# Fitting a nanobody to a DUF1902 protein

How can one binding surface satisfy greasy side chains, charged groups and bare backbone at once? The site on this target, a DUF1902 domain-containing protein from Campylobacterales, presents all three across its helices, a strand and an acidic tail. A nanobody must cover the hydrophobic parts while finding partners for the polar groups it takes away from water.

Target sequence: MPAIFTANVEESDNDTWVIRLTDTEDTRQVICKDMDDFSKQLALMSEDYGSDIEVQWSKDDDVTDEHFYELHQQMAKIKEDLDLDD

Starting nanobody: ELQLVESGGGLVQAGGSLTVSCAASGFISGFLAIGWSRQAPGKERELVAAIISGEFLYYADTVKGRFTISRDNAKNTLYLQMNSLKPEDTAMYYCVALVRNTLRPDSGFEKYWGQGTQVTVSG

Modelled complex:
């Protein structure tokens, strides 16, 4: 069974949003300011599990449409990076 | 470190179906995205399907409704189910992944490519 992480999108101070990343196995939790930070923190937190991990996304009901759009724009950038020739 | 090995390519008639697989092995410490890119002779490489951060799916417009990407985490294997194949789908299909290397976390993402599996659609 994979190690399960949860990633919850939340409103934050100053009209911002964050991703709350939680390791459900040991309850370690970090707040990530964007998808780049999320990718760093996930890699560090999952190091001992290797590739056998799963991330389950959710969001708070009060996350604005604008903030959820910003998250999706960051996802689109990741897709573009995957698509690039290097 | 990370190795991606594709399999399942072959010759298939137009209108047919084929599944290609990508087995991942080696050390992986967190990943950002994994997907399928294809390249036909004389054409630019094209990302056709991807899974971003474990749940978010991307499909190129040219394959939507015909291709399905999925992953079996227990087997560490990525799949691409291709239905209603057309001669235009003929290409080398590559597994491609973005990972964050925790040994060098500030160096950005590392991108890994498999060797590819040939899909040829006749008709």
């Amino acid at each position: 069974m994979p190690a399960i992480f949860t990633a919850n999108v939340e409103e934050s101070d100053n009209d911002t949003w964050v991703i709350r990343l939680t390791d459900t196995e040991d309850t370690r939790q970090v707040i990530c300011k964007d998808m780049d930070d999320f990718s760093k923190q996930l890699a560090l937190m999952s190091e001992d599990y290797g590739s056998d991990i799963e991330v389950q996304w959710s969001k708070d009901d009060d996350v604005t449409d604008e903030h959820f759009y910003e998250l999706h724009q960051q996802m689109a950038k990741i897709k573009e990076d995957l698509d690039l020739d290097d | 470190e990370l190795q991606l090995v594709e399999s399942g390519g072959g010759l298939v008639q137009a209108g047919g179906s084929l599944t290609v697989s990508c087995a991942a092995s080696g050390f992986i410490s967190g990943f950002l995205a994994i997907g399928w890119s294809r390249q036909a002779p004389g054409k630019e490489r094209e990302l056709v399907a991807a899974i971003i951060s474990g749940e978010f799916l991307y499909y190129a417009d040219t394959v939507k409704g015909r291709f399905t990407i999925s992953r079996d985490n227990a087997k560490n294997t990525l799949y691409l189910q291709m239905n209603s194949l057309k001669p235009e789908d003929t290409a080398m299909y590559y597994c491609v992944a973005l990972v964050r290397n925790t040994l060098r976390p500030d160096s950005g993402f590392e991108k890994y490519w498999g060797q590819g599996t040939q899909v040829t659609v006749s008709g």

All structures and binding effects here are computed by a predictive model, not measured. Numbering is sequential along each chain and follows no antibody scheme. Each step makes one or more swaps in the binder and is compared with the running best, initially the starting nanobody.

## Step 1: I28V

Q: What happens when I28V trims a carbon from a CDR1 side chain?

A: Predicted binding stays about the same. The isoleucine rests against target S51, whereas valine only grazes target G50, so that packing seems to contribute little. The running best keeps I28.

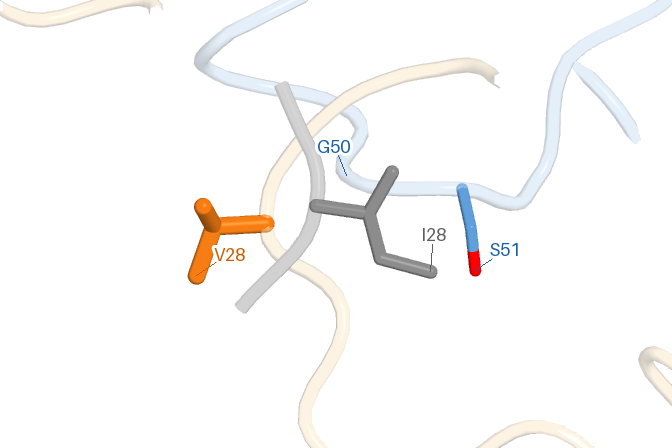
I28V near target G50 and S51, with the old side chain gray, the new one orange and target residues blue. Throughout, dashed lines are the polar contacts of just the one model drawn; the text counts only contacts that most of the models share.

## Step 2: P105W

Q: Does a large aromatic ring in CDR3, through P105W, make a difference?

A: The model sees little difference. Proline only brushes target K40, and tryptophan finds no lasting partner, so its extra surface probably goes unused. P105 stays.

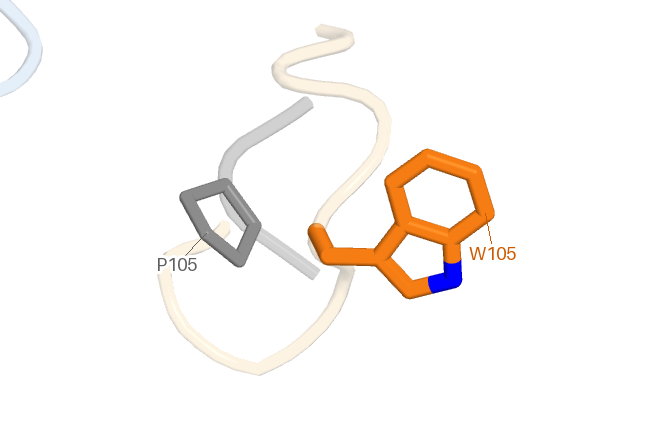
P105W, with no target residue close enough to be drawn.

## Step 3: S29G and G30N

Q: S29G removes a CDR1 side chain while G30N adds one next door. How does the pair fare?

A: Computed binding goes up. The old residues only skim the target helix around A43 and S46. Now the binder's G29 makes a backbone-to-backbone hydrogen bond with target S51, while N30 lies against target L42 and I53 and hydrogen-bonds to S46. Glycine may allow a backbone shape that serine disfavors, although this step cannot separate the swaps. Both enter the running best.

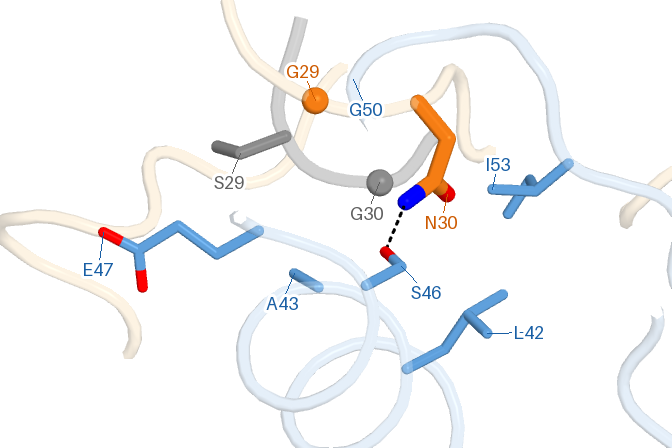
S29G and G30N with target L42, A43, S46, E47, G50 and I53.

## Step 4: N30S

Q: What if N30S shortens that new asparagine?

A: The variant performs about equally in silico. Serine still meets target L42 but gives up the contact with target I53 and the hydrogen bond to S46, which suggests that neither is essential. N30 remains.

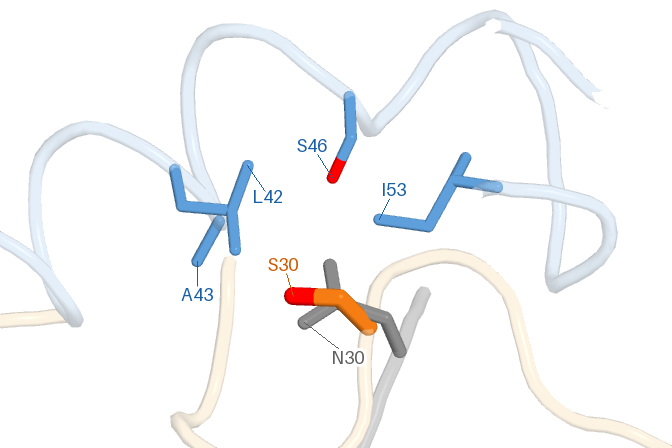
N30S beside target L42, A43, S46 and I53.

## Step 5: G54M

Q: G54M gives a CDR2 glycine a long, flexible side chain. Which way does the prediction move?

A: Predicted binding is stronger. Glycine has no consistent contact, while methionine reaches I53 and V55 on the target's strand, plausibly shielding these hydrophobic residues from water. Elsewhere, binder F56 trades target H72 for W57, and binder N76 settles against target S51. M54 is carried forward.

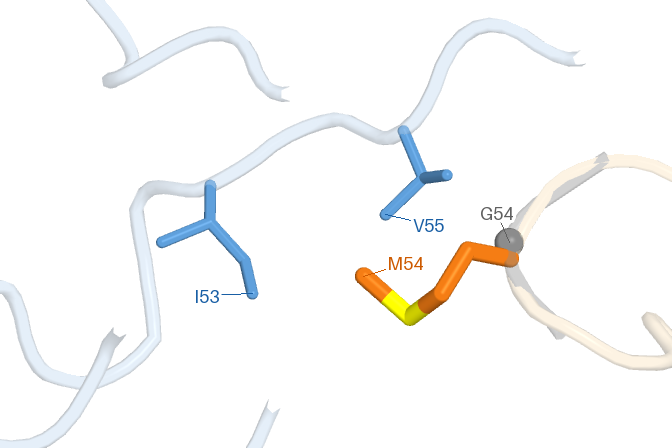
G54M with target I53 and V55.

## Step 6: R100T and K111R

Q: What follows when R100T and K111R change two basic residues of CDR3 together?

A: The design is far less likely to bind, by the model. R100 forms a salt bridge with target D36, hydrogen-bonds to S39 and lies along S39, K40 and A43; threonine retains only K40. At the target's tail, R111 keeps the lysine's hydrogen bonds to the D81 and L84 backbone but loses L82 and the D86 salt bridge. Either loss could matter, and neither swap is kept.

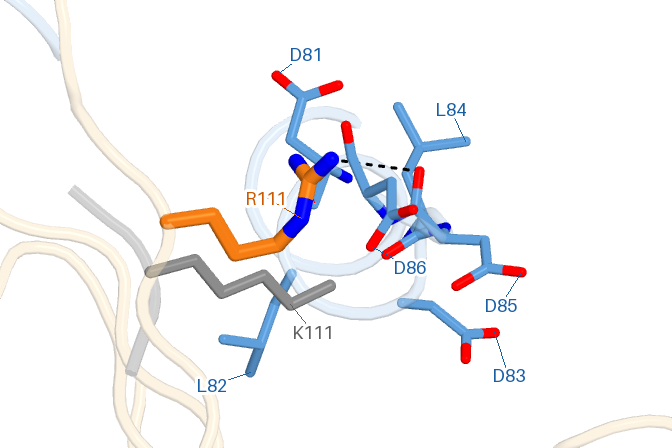
K111R among target D81, L82, D83, L84, D85 and D86.

## Step 7: I28H

Q: How does CDR1 respond to a polar ring, introduced by I28H?

A: Computed binding holds roughly level. By now I28 only grazes target S51, and histidine makes no stable contact. Binder S53 also loses touch with target M75, at no evident cost. Position 28 again looks peripheral, and I28 stays.

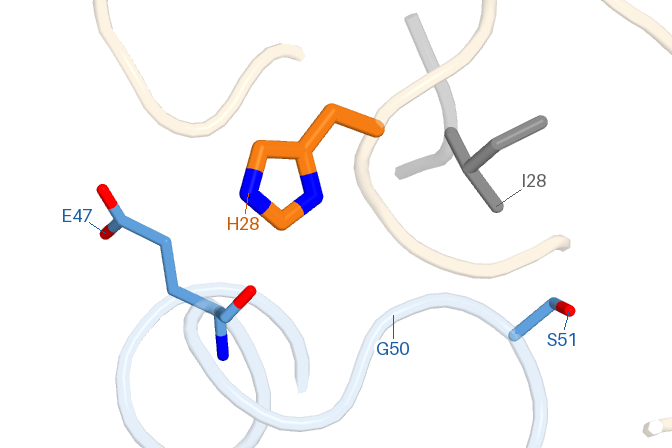
I28H near target E47, G50 and S51.

## Step 8: N30S and G35E

Q: Suppose N30S is paired with G35E, which puts an acid at the end of CDR1. What then?

A: Predicted binding is far weaker. The model cannot place this binder reliably, so there are no new contacts to read. Since N30S alone is tolerated in step 4, suspicion falls on G35E. Glycine sits just within reach of target L82, where a larger, charged side chain may lack both room and a partner. The pair is dropped.

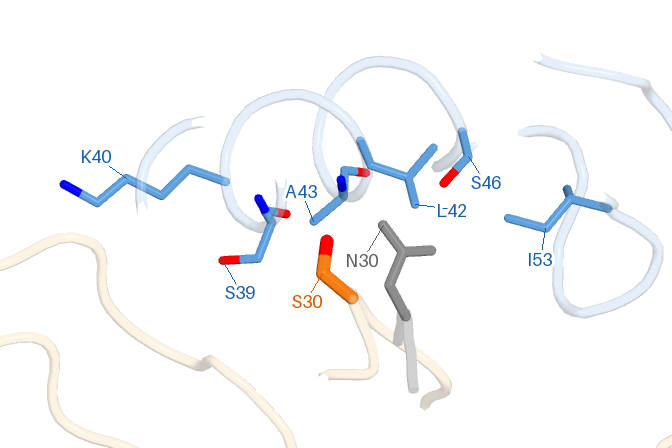
N30S, with the variant laid onto the earlier design's pose, near target S39, K40, L42, A43, S46 and I53.

## Step 9: V96A and R100I

Q: In CDR3, V96A shrinks one side chain and R100I makes another hydrophobic. What is the net effect?

A: The pair underperforms in silico by a wide margin. Alanine scarcely reaches target L82, which valine contacts directly. Isoleucine still meets target S39 and A43 but cannot supply the D36 salt bridge or the S39 hydrogen bond. New contacts from binder T102 to target L44 and E47 evidently do not compensate. The blame cannot be divided here, and the running best is unchanged.

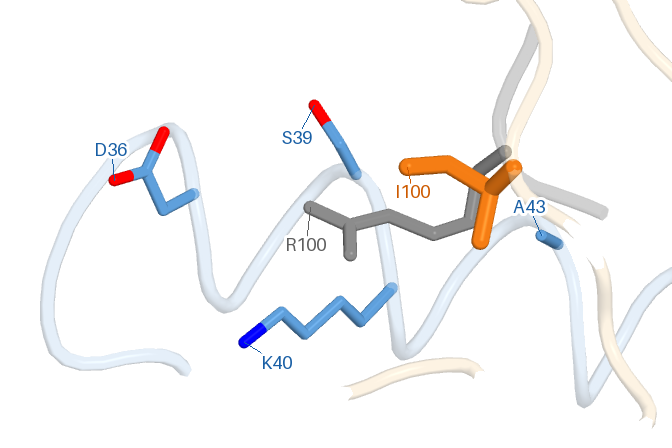
R100I with target D36, S39, K40 and A43.

## Step 10: M54N

Q: What does a shorter, polar side chain do in CDR2, as with M54N?

A: Computed binding goes down. Methionine spans target I53 and V55, but asparagine reaches only V55. Binder S53 also loses its packing against target W57, and binder E55 its hydrogen bond to that residue's backbone. The strand appears to favor a long hydrophobic partner, and M54 stays.

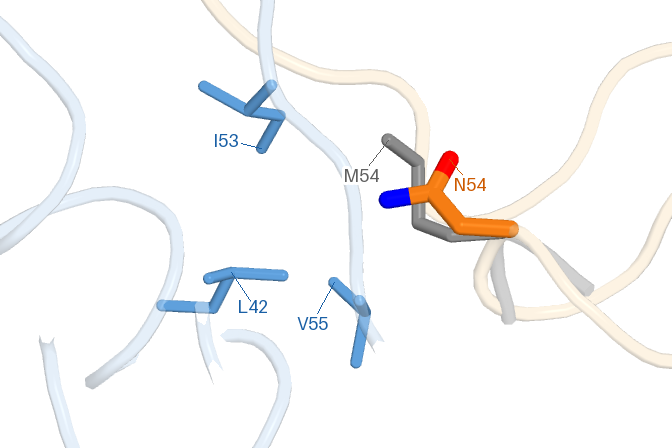
M54N beside target L42, I53 and V55.

## Step 11: N30G

Q: N30G undoes half of step 3. Does the prediction change?

A: The design is about as likely to bind, by the model. Glycine loses the asparagine's contacts with target L42 and A43, yet hydrogen-bonds to target S46 through the backbone. This points to S29G as the likelier source of the gain in step 3. The running best retains N30.

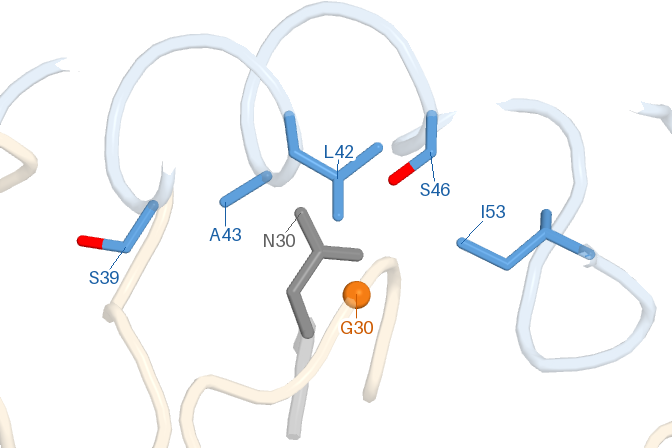
N30G with target S39, L42, A43, S46 and I53.

## Step 12: V96A

Q: How does the CDR3 swap V96A behave on its own?

A: Predicted binding is weaker. Removing two methyl groups again leaves only a glancing contact with target L82, and binder R45 and P105 lose their packing against target D85 and L44, respectively. Valine probably helps fill the space around the target's leucine, so this swap may explain part of step 9. V96 is retained.

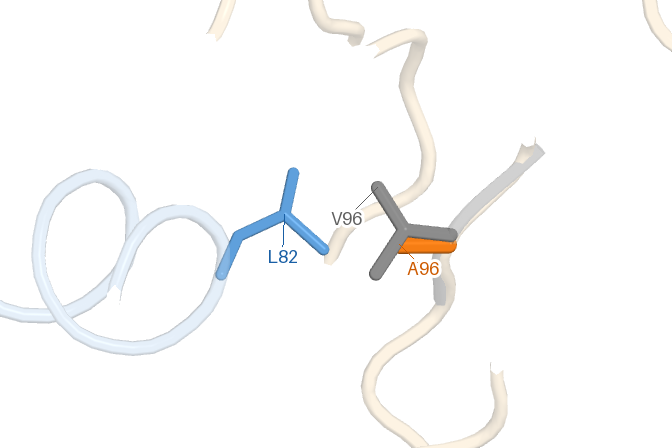
V96A next to target L82.

## Step 13: R100N

Q: R100N replaces a CDR3 charge with a neutral amide. What results?

A: The variant underperforms in silico. Asparagine preserves the hydrogen bond to target S39 and contact with K40, but loses A43 and the D36 salt bridge. Binder S53 also parts from target W57. Hydrogen bonding alone seems a poor substitute for arginine's reach and charge, and R100 stays.

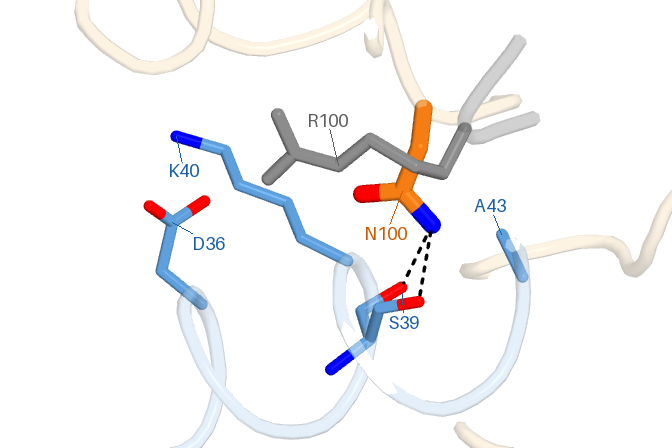
R100N near target D36, S39, K40 and A43.

## Step 14: N30W and P105F

Q: What happens when N30W and P105F put aromatic rings into CDR1 and CDR3?

A: By the model, the design is less likely to bind. Tryptophan leans on target S39 and A43, giving up the asparagine's L42 contact and S46 hydrogen bond. Proline touches target L44 in the running best, while phenylalanine finds no regular partner. Backbone hydrogen bonds to target D83 and S51 also vanish, hinting at a wider shift. Neither swap is isolated, and both are dropped.

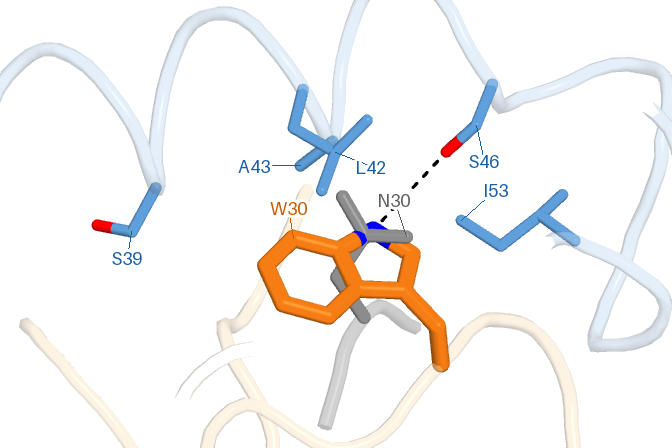
N30W among target S39, L42, A43, S46 and I53.

## Step 15: A33I

Q: A33I enlarges a small hydrophobic residue in CDR1. How does the design respond?

A: Computed binding goes down sharply. Alanine sits directly against target L82, and with isoleucine the model reaches no dependable arrangement of the complex. The branched side chain may simply not fit, though there are no reliable contacts to confirm this. A33 remains.

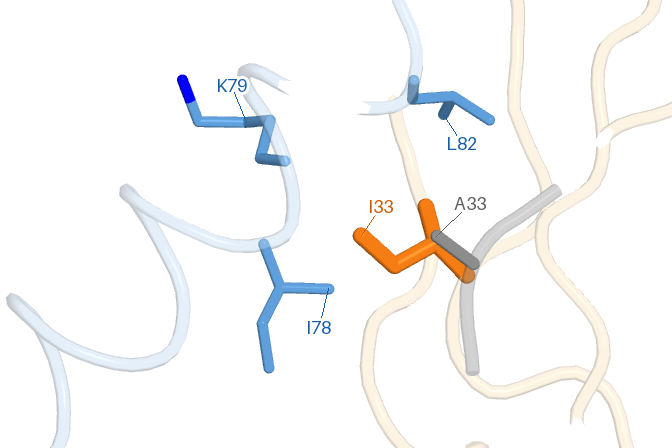
A33I with target I78, K79 and L82.

## Step 16: L32W

Q: One position earlier in CDR1, what comes of L32W?

A: The swap makes predicted binding weaker. Leucine touches target S39 and I78, and tryptophan keeps both while adding target M35 and F38. However, binder N30 loses target L42, and binder S53 loses packing against target W57 and M75. The ring may win its own contacts by displacing its neighbors. It is not carried forward.

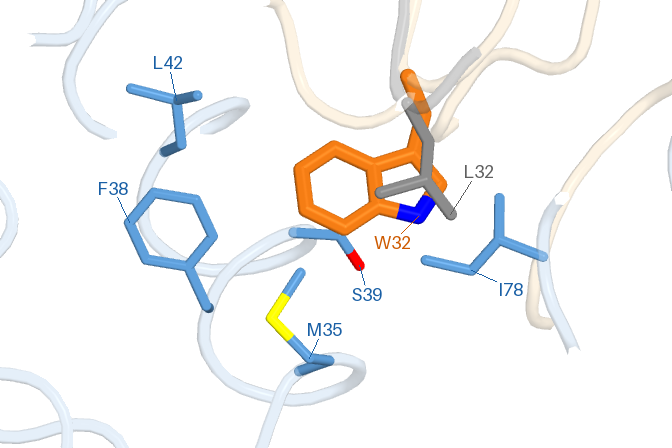
L32W among target M35, F38, S39, L42 and I78.

## Step 17: R100W

Q: With R100W, how does a broad ring compare with arginine in CDR3?

A: Tryptophan underperforms in silico. It rests against target K40 and L44 but forms neither the D36 salt bridge nor the S39 hydrogen bond. Although binder F109 picks up target D36 and K40, added packing apparently cannot replace those polar links. The running best keeps R100.

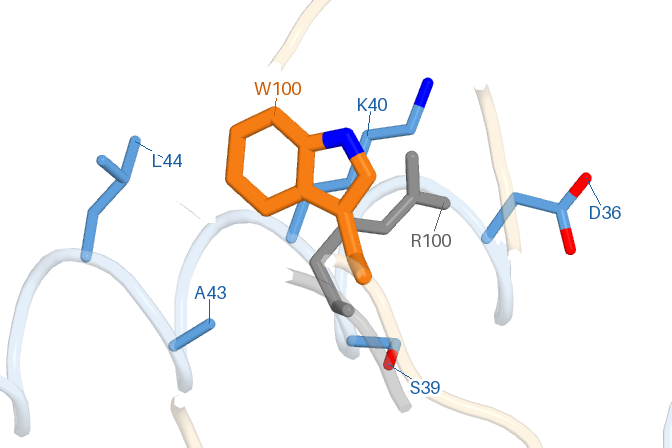
R100W beside target D36, S39, K40, A43 and L44.

## Step 18: L32I

Q: L32I keeps a CDR1 side chain's size but moves its branch point. Does that matter?

A: It does: the variant outperforms the running best in silico. Isoleucine retains target S39 and I78 and adds F38, with no losses seen elsewhere. Because tryptophan also reaches F38, the advantage probably lies in doing so without disturbing the neighbors. I32 joins the running best.

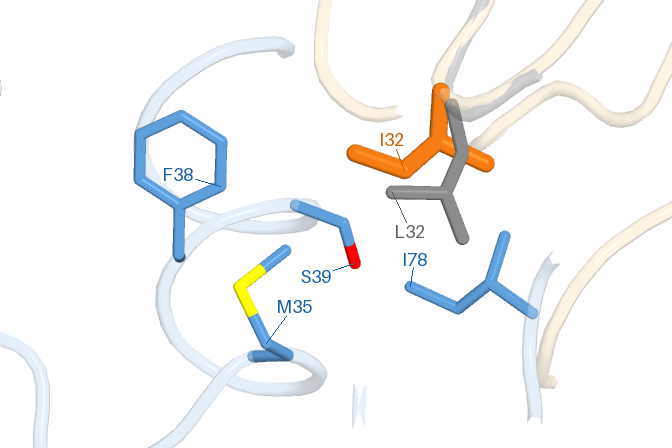
L32I with target M35, F38, S39 and I78.

## The overall best

The best design carries S29G, G30N, L32I and G54M. Its predicted binding is far stronger than that of the starting nanobody, and the model is confident of its interface.

Final sequence: ELQLVESGGGLVQAGGSLTVSCAASGFIGNFIAIGWSRQAPGKERELVAAIISMEFLYYADTVKGRFTISRDNAKNTLYLQMNSLKPEDTAMYYCVALVRNTLRPDSGFEKYWGQGTQVTVSG

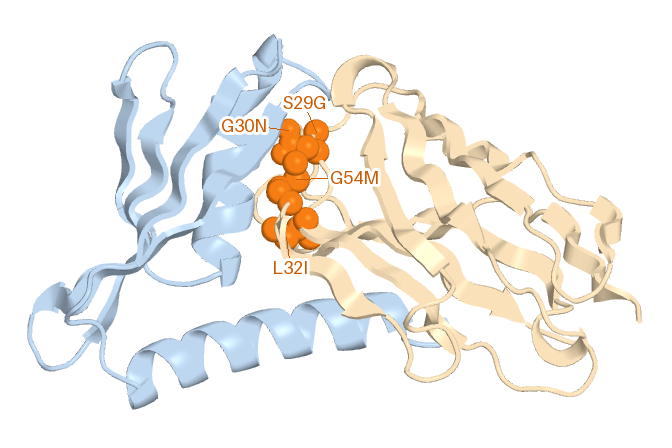
The whole final complex, with the target pale blue, the binder pale orange and side chains that differ from the start as orange spheres.

## What this target wants

The predictions favor closely sized hydrophobic side chains. Around target L82, that means the binder's small A33 and branched V96, with L47 and L98 also in contact. Isoleucine at binder position 32 suits the space between target F38 and I78, and methionine at position 54 covers I53 and V55 on the target's strand.

They also favor complementary charge. Arginine at binder position 100, paired with target D36, ranks above every replacement tried. Binder K111 and R45 engage the acidic tail, although neither is tested alone. Glycine at position 29 appears to help the backbone meet target S51, while position 28 accepts valine or histidine and position 30 accepts small residues.

The changes to avoid, by the model, are extra bulk at binder position 33, tryptophan at 32, a shorter polar residue at 54, a smaller one at 96, loss of the arginine at 100 and, probably, glutamate at 35. None of the variants with an added tryptophan improves predicted binding, which suggests that fit matters more here than sheer surface.